# Fitting a minibinder to a face of rings and charges

How can a small helical protein cover a surface where aromatic rings lie among charged side chains? Burying a ring is usually favorable, but taking water away from a charge has a cost. That was the problem posed by this patch of strands and loops on nicotinic acid mononucleotide adenyltransferase from *Allomuricauda eckloniae*.

Here is the target sequence: MQLEMKRSLLIISLSLISFTTKAQDSNTYIQNDAAMFSNRYIFNSDGTFKHFFITDDGQVWYGRGNYFNKGKYRTLYFKDADTTMNEYNGWRIHYETNFQRVLVKKGYGFKSFEKNSNTGKPGVRLKKTAPN

And here is the 87-residue starting minibinder: MRRRRFRRRSRRLDRIVQSVFQKIISLLEGEDIDPTEIISSLNVDFSDEEEEKLKEALERAIEGGDDSALEEIIEIIYERVKFNLEN

Structure prediction before any mutation:
């Protein structure tokens, strides 16, 4: 009886820790004004990142690699394709590879200088999502 | 249809612009920063007016400036590369 209560409290605590750990272990930023697409960056505490650009009609672009901070800059180094991940929700992945992208810290998020699919010009505001 | 618009038409322009911009950022993070040397190292044939605006924006960026300097820099690069690709 007490062991079952301790297990339940532990499970609740582990769930809370997992939720908090996920928020601390990775931080997700999105283009919050995106329409008919999503543009999402996931930064992990180990210095790795993933980038997803997904359209409502099933196009998936995926990039991954390492990021580094220096002052207000976060520089992303997109690596070679991860051939172990060839689908996303049943959709074919197009890989974003072998280039760099810089983000500039702005408020609670970043300014990216990638082409904005809404305007056709460089400049995307990325805002941090709620944890998990 | 919409997927073709998002990716095929902009991809080369975006990659060239980002490559040039990343070179600038890398040089701004270094020591002994000289805007004229940065501009000449890009191997982009800017007009005299574009070069002068780039120098002014680079000087603001070097002074620990605001992100508006970087926005001006990438906009100049974008328009120049776009013009070169279309002509």
């Amino acid at each position: 009886m007490q062991l079952e209560m301790k297990r339940s409290l532990l499970i609740i605590s582990l769930s809370l820790i997992s939720f908090t750990t996920k928020a601390q272990d990775s931080n997700t930023y999105i283009q919050n004004d995106a329409a008919m697409f999503s543009n999402r960056y996931i930064f992990n505490s180990d210095g790795t990142f993933k980038h997803f650009f997904i359209t409502d009609d099933g196009q998936v672009w995926y990039g991954r690699g390492n990021y580094f901070n220096k002052g207000k800059y976060r520089t992303l180094y997109f690596k070679d394709a991860d051939t172990t991940m060839n689908e996303y929700n049943g959709w074919r992945i197009h890989y974003e590879t072998n280039f760099q992208r810089v983000l500039v810290k702005k408020g609670y998020g970043f300014k990216s200088f990638e082409k904005n699919s809404n305007t056709g010009k460089p400049g995307v505001r990325l805002k941090k999502t709620a944890p998990n | 249809m919409r997927r073709r618009r998002f990716r095929r038409r902009s991809r080369r322009l975006d990659r060239i612009v980002q490559s040039v911009f990343q070179k600038i950022i890398s040089l701004l993070e270094g020591e002994d920063i000289d805007p004229t040397e940065i501009i000449s190292s890009l191997n982009v044939d800017f007009s005299d007016e574009e070069e002068e605006k780039l120098k002014e924006a680079l000087e603001r960026a070097i002074e620990g400036g605001d992100d508006s300097a970087l926005e001006e820099i990438i906009e100049i690069i974008y328009e120049r590369v776009k013009f070169n690709l279309e002509n």

Every structure and binding outcome here was predicted from a modeled interface, and none was measured. At each step, a script made one or two swaps in the best binder so far, which I'll call the reference.

## Step 1: p.Arg15Lys and p.Gln22His

Let's begin on the binder's first helix. Arg15 hydrogen-bonded to the backbone of target Thr97 and leaned on target Phe99, while Gln22 lay against target Gln100 and Val102.

The binder bearing both swaps was predicted to engage the target far more tightly than the starting design did, and it became the reference. Lys15 kept the old contacts, His22 added packing and a hydrogen bond with target Tyr77, and binder Arg11 gained a salt bridge to target Glu96. The histidine's added contacts may have helped, but neither swap was tested alone.

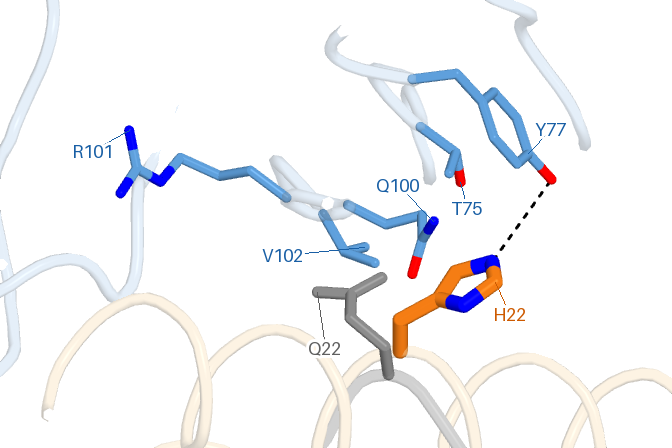
The p.Gln22His swap near target Tyr77, Gln100 and Val102, with the old side chain gray, the new one orange and target residues blue. Throughout, dashed lines are the polar contacts of just the one model drawn; the text counts only contacts that most of the models share.

## Step 2: p.Asp14Gly and p.Glu29Lys

On the same helix, Asp14 formed a salt bridge with target Arg101, touched target Glu114 and hydrogen-bonded to the backbone of target Lys115, though it sat near the target's like-charged Glu96. Binder Glu29 rested on target Lys70 and Tyr73.

For this variant, expected binding was far weaker than the reference's. No reliable pose emerged. Glycine may have loosened the helix and sacrificed the salt bridge, or the new lysine may have repelled target Lys70.

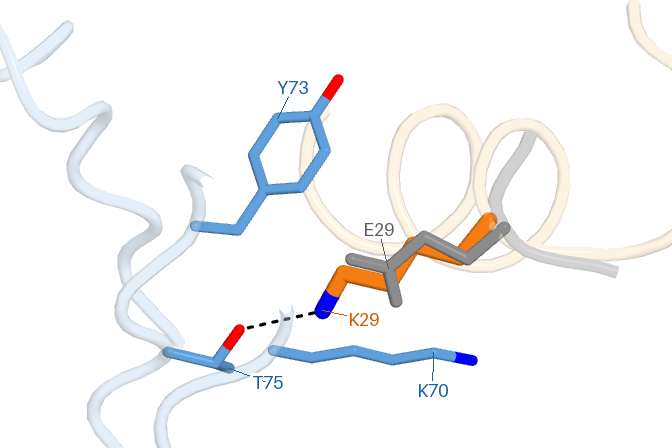
The p.Glu29Lys swap beside target Lys70, Tyr73 and Thr75.

## Step 3: p.Asp67Val and p.Glu71Lys

Over on the binder's fourth helix, Asp67 and Glu71 made salt bridges with target Lys106 and Lys111, respectively.

Next to the reference, this variant was predicted to bind far worse, and its placement was uncertain. Removing one negative charge and reversing the other probably spoiled the match with those lysines.

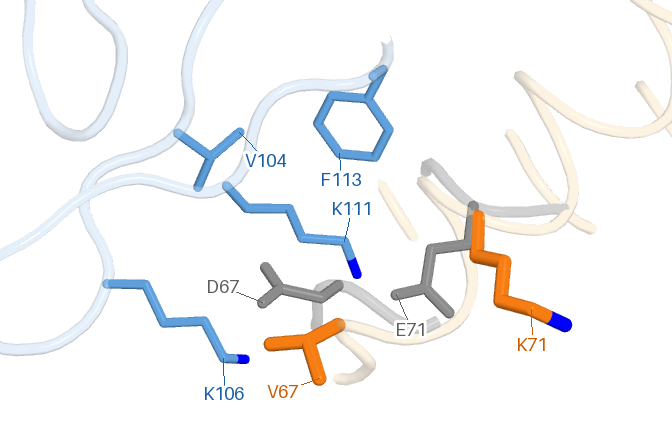
The p.Asp67Val and p.Glu71Lys swaps, laid onto the earlier design's pose, near target Lys106 and Lys111.

## Step 4: p.Asp14Pro

This swap changed only binder Asp14, the partner of target Arg101.

The binder bearing proline was modeled as engaging the target far less tightly than the reference did, with no convincing pose. Proline lacks both the charge and the backbone hydrogen that a helix needs, so it plausibly harmed contact and shape together.

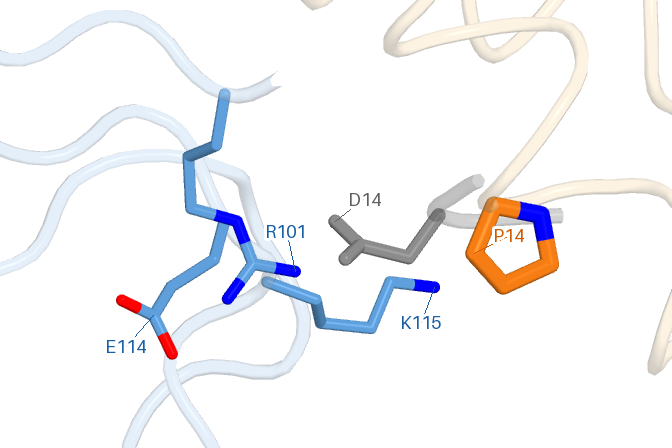
The p.Asp14Pro swap with target Arg101, Glu114 and Lys115.

## Step 5: p.Phe21Arg

Further along the first helix, Phe21 nestled against target Val102 and Phe113.

For the arginine variant, we'd have expected much weaker binding than the reference's. It could not be placed with confidence, likely because a charge was a poor substitute for a ring on this greasy patch.

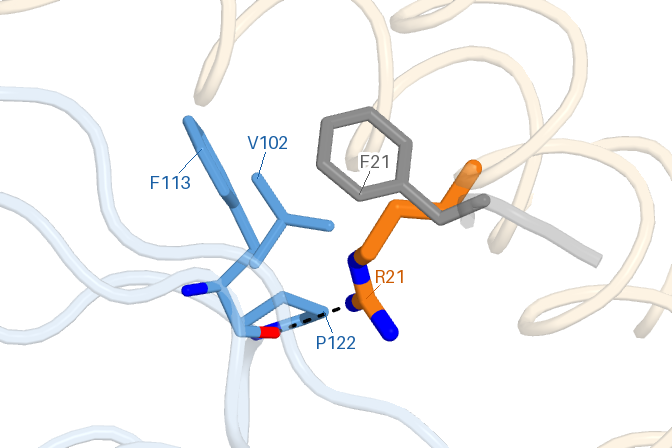
The p.Phe21Arg swap with target Val102, Phe113 and Pro122.

## Step 6: p.Arg7Leu

Near the start of that helix, Arg7 lay on target Trp61.

Next to the reference, the leucine variant bound far better in the prediction and was carried forward. Leu7 touched both Gln59 and Trp61 on the target. Binder Arg4 also reached that glutamine, and binder Arg3 paired with target Asp56. A compact nonpolar side chain probably suited the tryptophan better, and may have eased repulsion in this arginine-rich stretch.

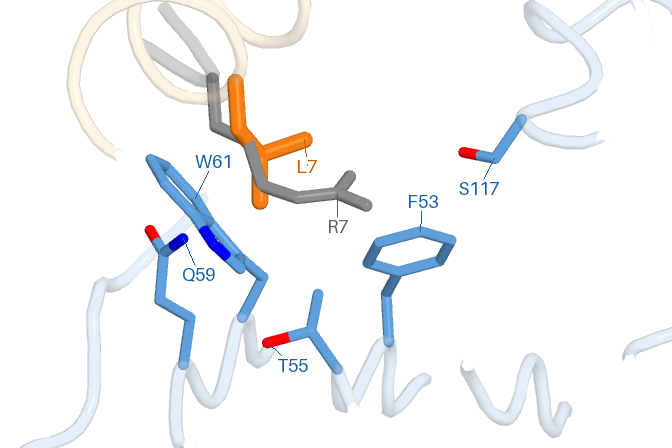
The p.Arg7Leu swap near target Phe53, Gln59 and Trp61.

## Step 7: p.Gln18Asp

In mid-helix, binder Gln18 touched target Phe99 and Arg101 and hydrogen-bonded to the backbone of target Phe113.

The binder bearing aspartate was predicted to hold the target far less tightly than the reference did. Asp18 gained a salt bridge to target Arg101 but lost the backbone bond, and contacts slipped at binder Arg3, Leu7 and Arg11. Apparently a charge pair could not replace glutamine's reach and its ability to donate a hydrogen bond.

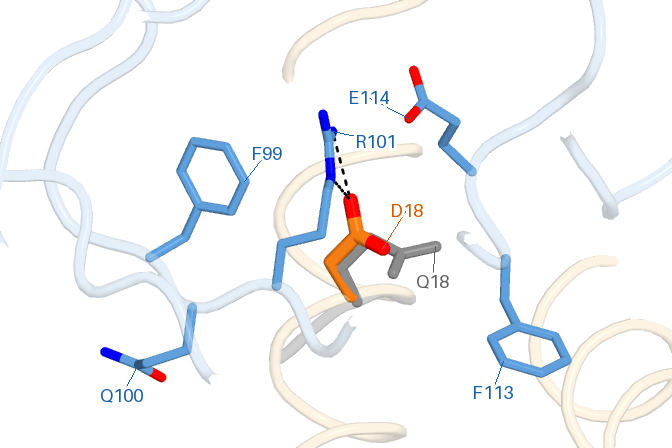
The p.Gln18Asp swap among target Phe99, Arg101 and Phe113.

## Step 8: p.Ser19Asn and p.Tyr78Phe

Ser19, on the first helix, only grazed target Phe99 and Gln100. Tyr78, on the fourth, lay against target Lys115 and Pro122 and hydrogen-bonded to that lysine.

For this pair, expected binding was stronger than the reference's, and both swaps were kept. Asn19 settled on target Phe99 and bonded to the backbone of target Gln100. Phe78 gave up its hydrogen bond but extended its packing to target Lys121. Either closer fit could account for the gain.

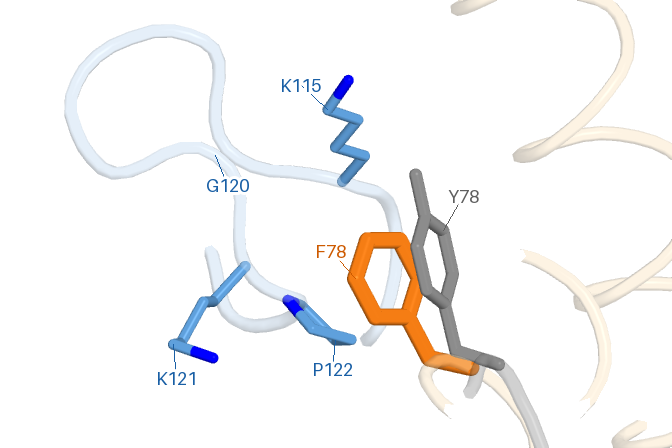
The p.Tyr78Phe swap beside target Lys115, Lys121 and Pro122.

## Step 9: p.Gln18Asp

This swap came up again in the updated reference, where Gln18 still met target Phe99, Arg101 and the backbone of Phe113.

Next to that reference, the variant's predicted binding was far worse. Asp18 again traded the backbone bond for a salt bridge to target Arg101, while binder Asp14 lost its own bridge and Leu7 lost its packing. Perhaps the two aspartates competed for one arginine.

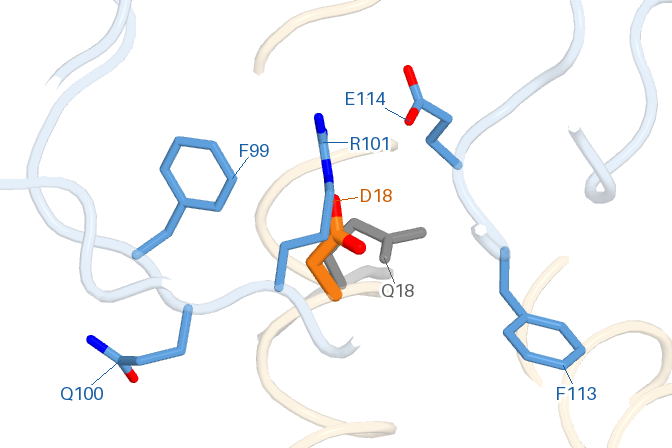
The p.Gln18Asp swap with target Phe99, Arg101, Phe113 and Glu114.

## Step 10: p.Leu7Ala and p.Asp14Thr

Binder Leu7 covered target Gln59 and Trp61, and binder Asp14 engaged target Arg101, Glu114 and Lys115.

The binder bearing both swaps was computed to engage the target much less tightly than the reference did. Ala7 made no lasting contact, and Thr14 exchanged the aspartate's partners for target Phe99. Lost nonpolar bulk and lost charge may both have contributed.

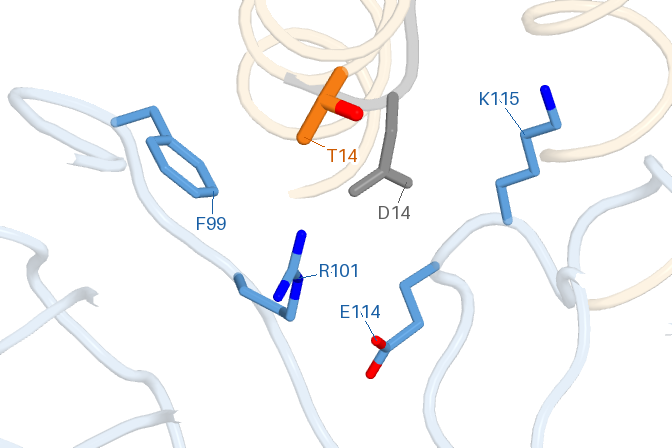
The p.Asp14Thr swap near target Phe99, Arg101 and Lys115.

## Step 11: p.Asn19Tyr

Binder Asn19 sat against target Phe99, bonded to the backbone of target Gln100.

For the tyrosine variant, predicted binding fell far below the reference's. There was no trustworthy pose to inspect, but the ring may have been too bulky for a spot that had accepted serine and asparagine.

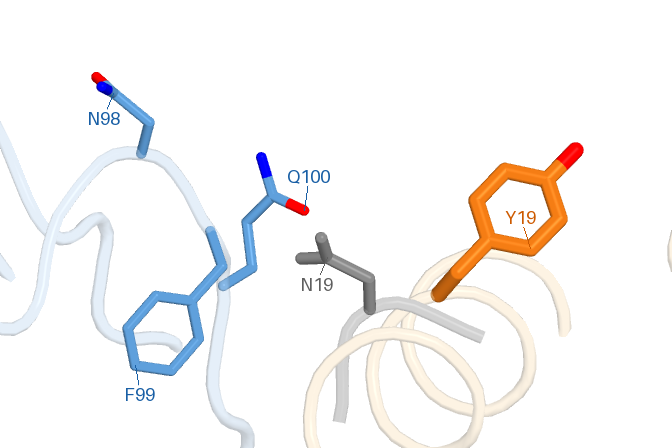
The p.Asn19Tyr swap beside target Asn98, Phe99 and Gln100.

## Step 12: p.Arg8Lys and p.Asn43Gly

Arg8, on the first helix, leaned on target Trp61, while Asn43, in a binder loop, had no regular partner on the target.

Next to the reference, this variant was predicted to bind about equally well, and it was not adopted. Lys8 still met the tryptophan and Gly43 stayed outside the interface, suggesting that little had changed at the contact surface.

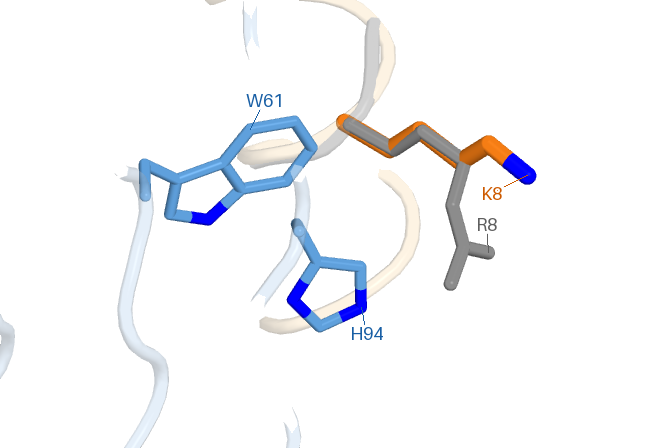
The p.Arg8Lys swap with target Trp61 and His94.

## Step 13: p.Ser10Arg and p.Phe21Met

On the first helix, Ser10 hydrogen-bonded to target Lys115, and Phe21 covered target Val102 and Phe113.

The binder bearing these swaps was modeled as gripping far less tightly than the reference did. Arg10 brought positive charge close to target Lys115, and Met21 found no stable contact. Repulsion, lost aromatic packing or both could have been responsible.

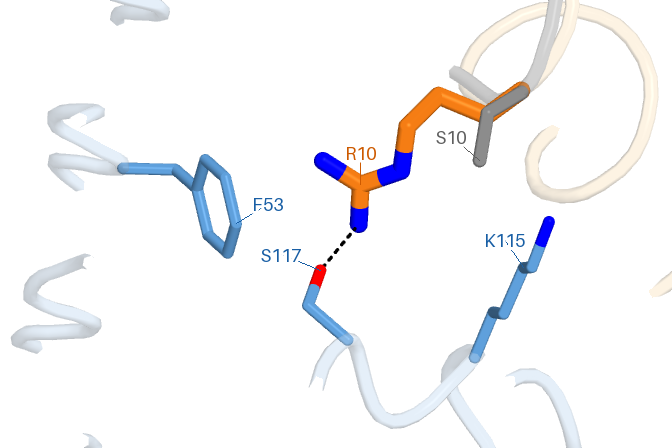
The p.Ser10Arg swap near target Phe53, Lys115 and Ser117.

## Step 14: p.Arg4His and p.Lys15Glu

Binder Arg4 touched target Gln59, while binder Lys15 met target Phe99 and bonded to the backbone of target Thr97.

For this variant, we'd have expected far weaker binding than the reference's. His4 merely brushed target Met36, and Glu15 kept the packing but lost the bond. Glutamate cannot donate a hydrogen bond to a backbone carbonyl, which may explain part of the drop.

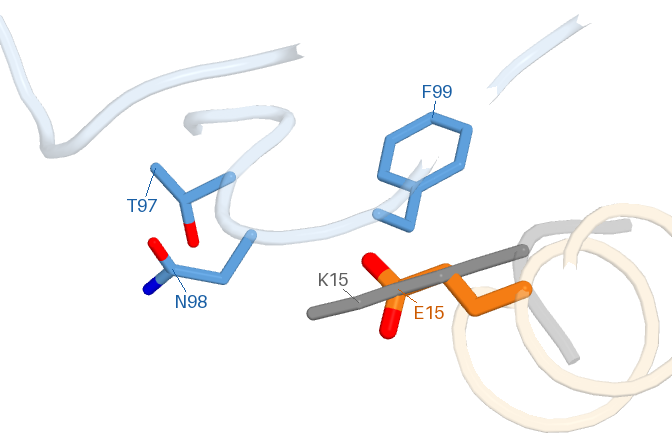
The p.Lys15Glu swap beside target Thr97, Asn98 and Phe99.

## Step 15: p.Asp14Gln and p.Gly65His

Binder Asp14 paired with target Arg101, while Gly65, in a binder loop, scarcely reached target Lys72.

Next to the reference, this variant was predicted to bind worse. Gln14 kept its contacts with target Glu114 and Lys115 but lost the salt bridge. His65 made hydrogen bonds with target Lys72 and Tyr73, while binder His22 lost one it had by then formed with target Gln100. The losses seemingly outweighed the additions.

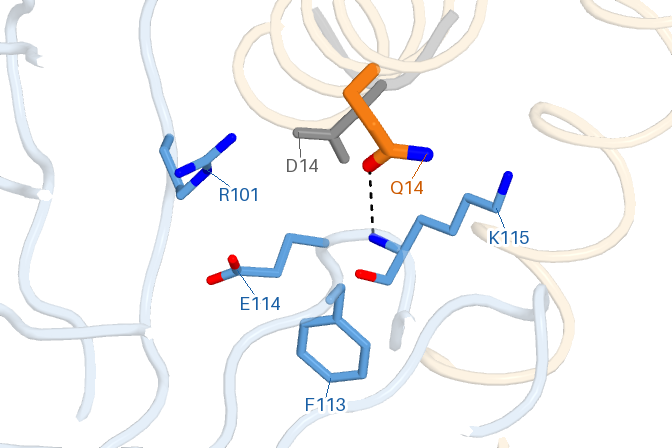
The p.Asp14Gln swap among target Arg101, Glu114 and Lys115.

## Step 16: p.Ser10Glu and p.Asp14Glu

Binder Ser10 and Asp14 both hydrogen-bonded to target Lys115, and the aspartate also bridged to target Arg101.

The binder bearing two glutamates was predicted to engage the target less tightly than the reference did. Yet Glu10 formed a salt bridge with that lysine, and Glu14 kept the bridge to the arginine. Local contacts did not readily explain the result, though losses at binder His22 and Phe78 hinted that the longer side chains had shifted the fit.

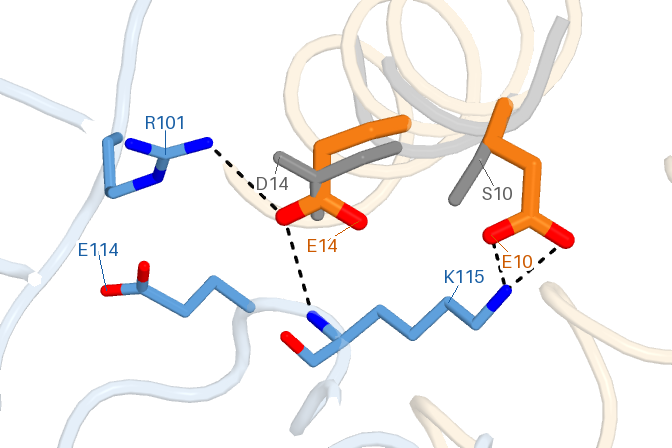
The p.Ser10Glu and p.Asp14Glu swaps with target Arg101, Glu114 and Lys115.

## Step 17: p.Ser10Gln

Here binder Ser10, the hydrogen-bond partner of target Lys115, changed alone.

For the glutamine variant, expected binding was roughly on par with the reference's, so serine stayed. Gln10 preserved the bond and added packing on the lysine, suggesting that either neutral polar side chain would serve.

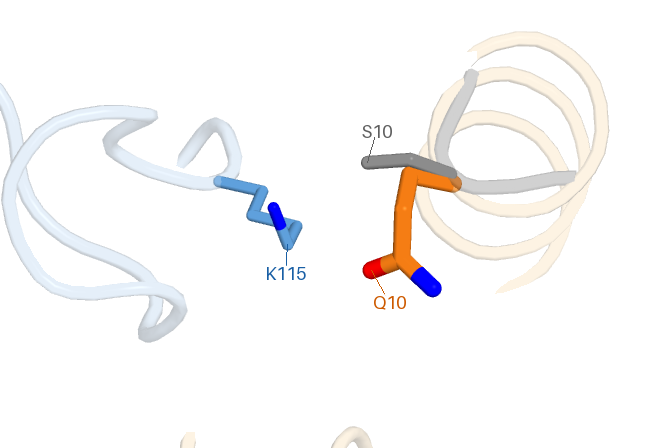
The p.Ser10Gln swap beside target Lys115.

## What this target wants from a binder

The best design carried p.Arg7Leu, p.Arg15Lys, p.Ser19Asn, p.Gln22His and p.Tyr78Phe. Its interface was modeled with confidence, and its predicted binding was far stronger than the starting design's.

Here is its sequence: MRRRRFLRRSRRLDKIVQNVFHKIISLLEGEDIDPTEIISSLNVDFSDEEEEKLKEALERAIEGGDDSALEEIIEIIFERVKFNLEN

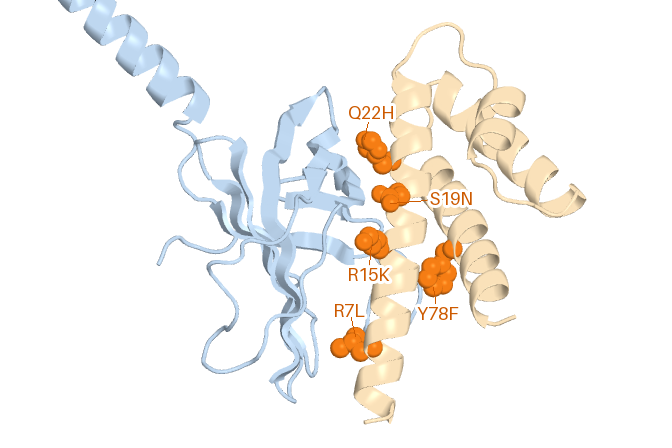
The whole final complex, with the target pale blue, the binder pale orange and side chains that differ from the start as orange spheres.

So what should you take away? The predictions favored nonpolar side chains against the target's rings: binder Leu7 on target Trp61, and binder Phe21 on target Phe113 and Val102. Binder His22 and Phe78 added packing, although each arrived with a companion swap.

Along the first helix, they favored side chains able to hydrogen-bond to the target's backbone, namely Lys15, Gln18 and Asn19, with a neutral polar residue at position 10. They also favored acids facing the target's bases, with binder Asp14, Asp67 and Glu71 opposite target Arg101, Lys106 and Lys111. Every variant that replaced Asp14 fared worse, though only proline was tested alone.

The clearest things to avoid in the binder were proline at 14, aspartate at 18, tyrosine at 19 and arginine at 21. And an extra salt bridge was no guarantee: the predictions favored designs that kept the backbone hydrogen bonds and nonpolar packing intact around their charge pairs.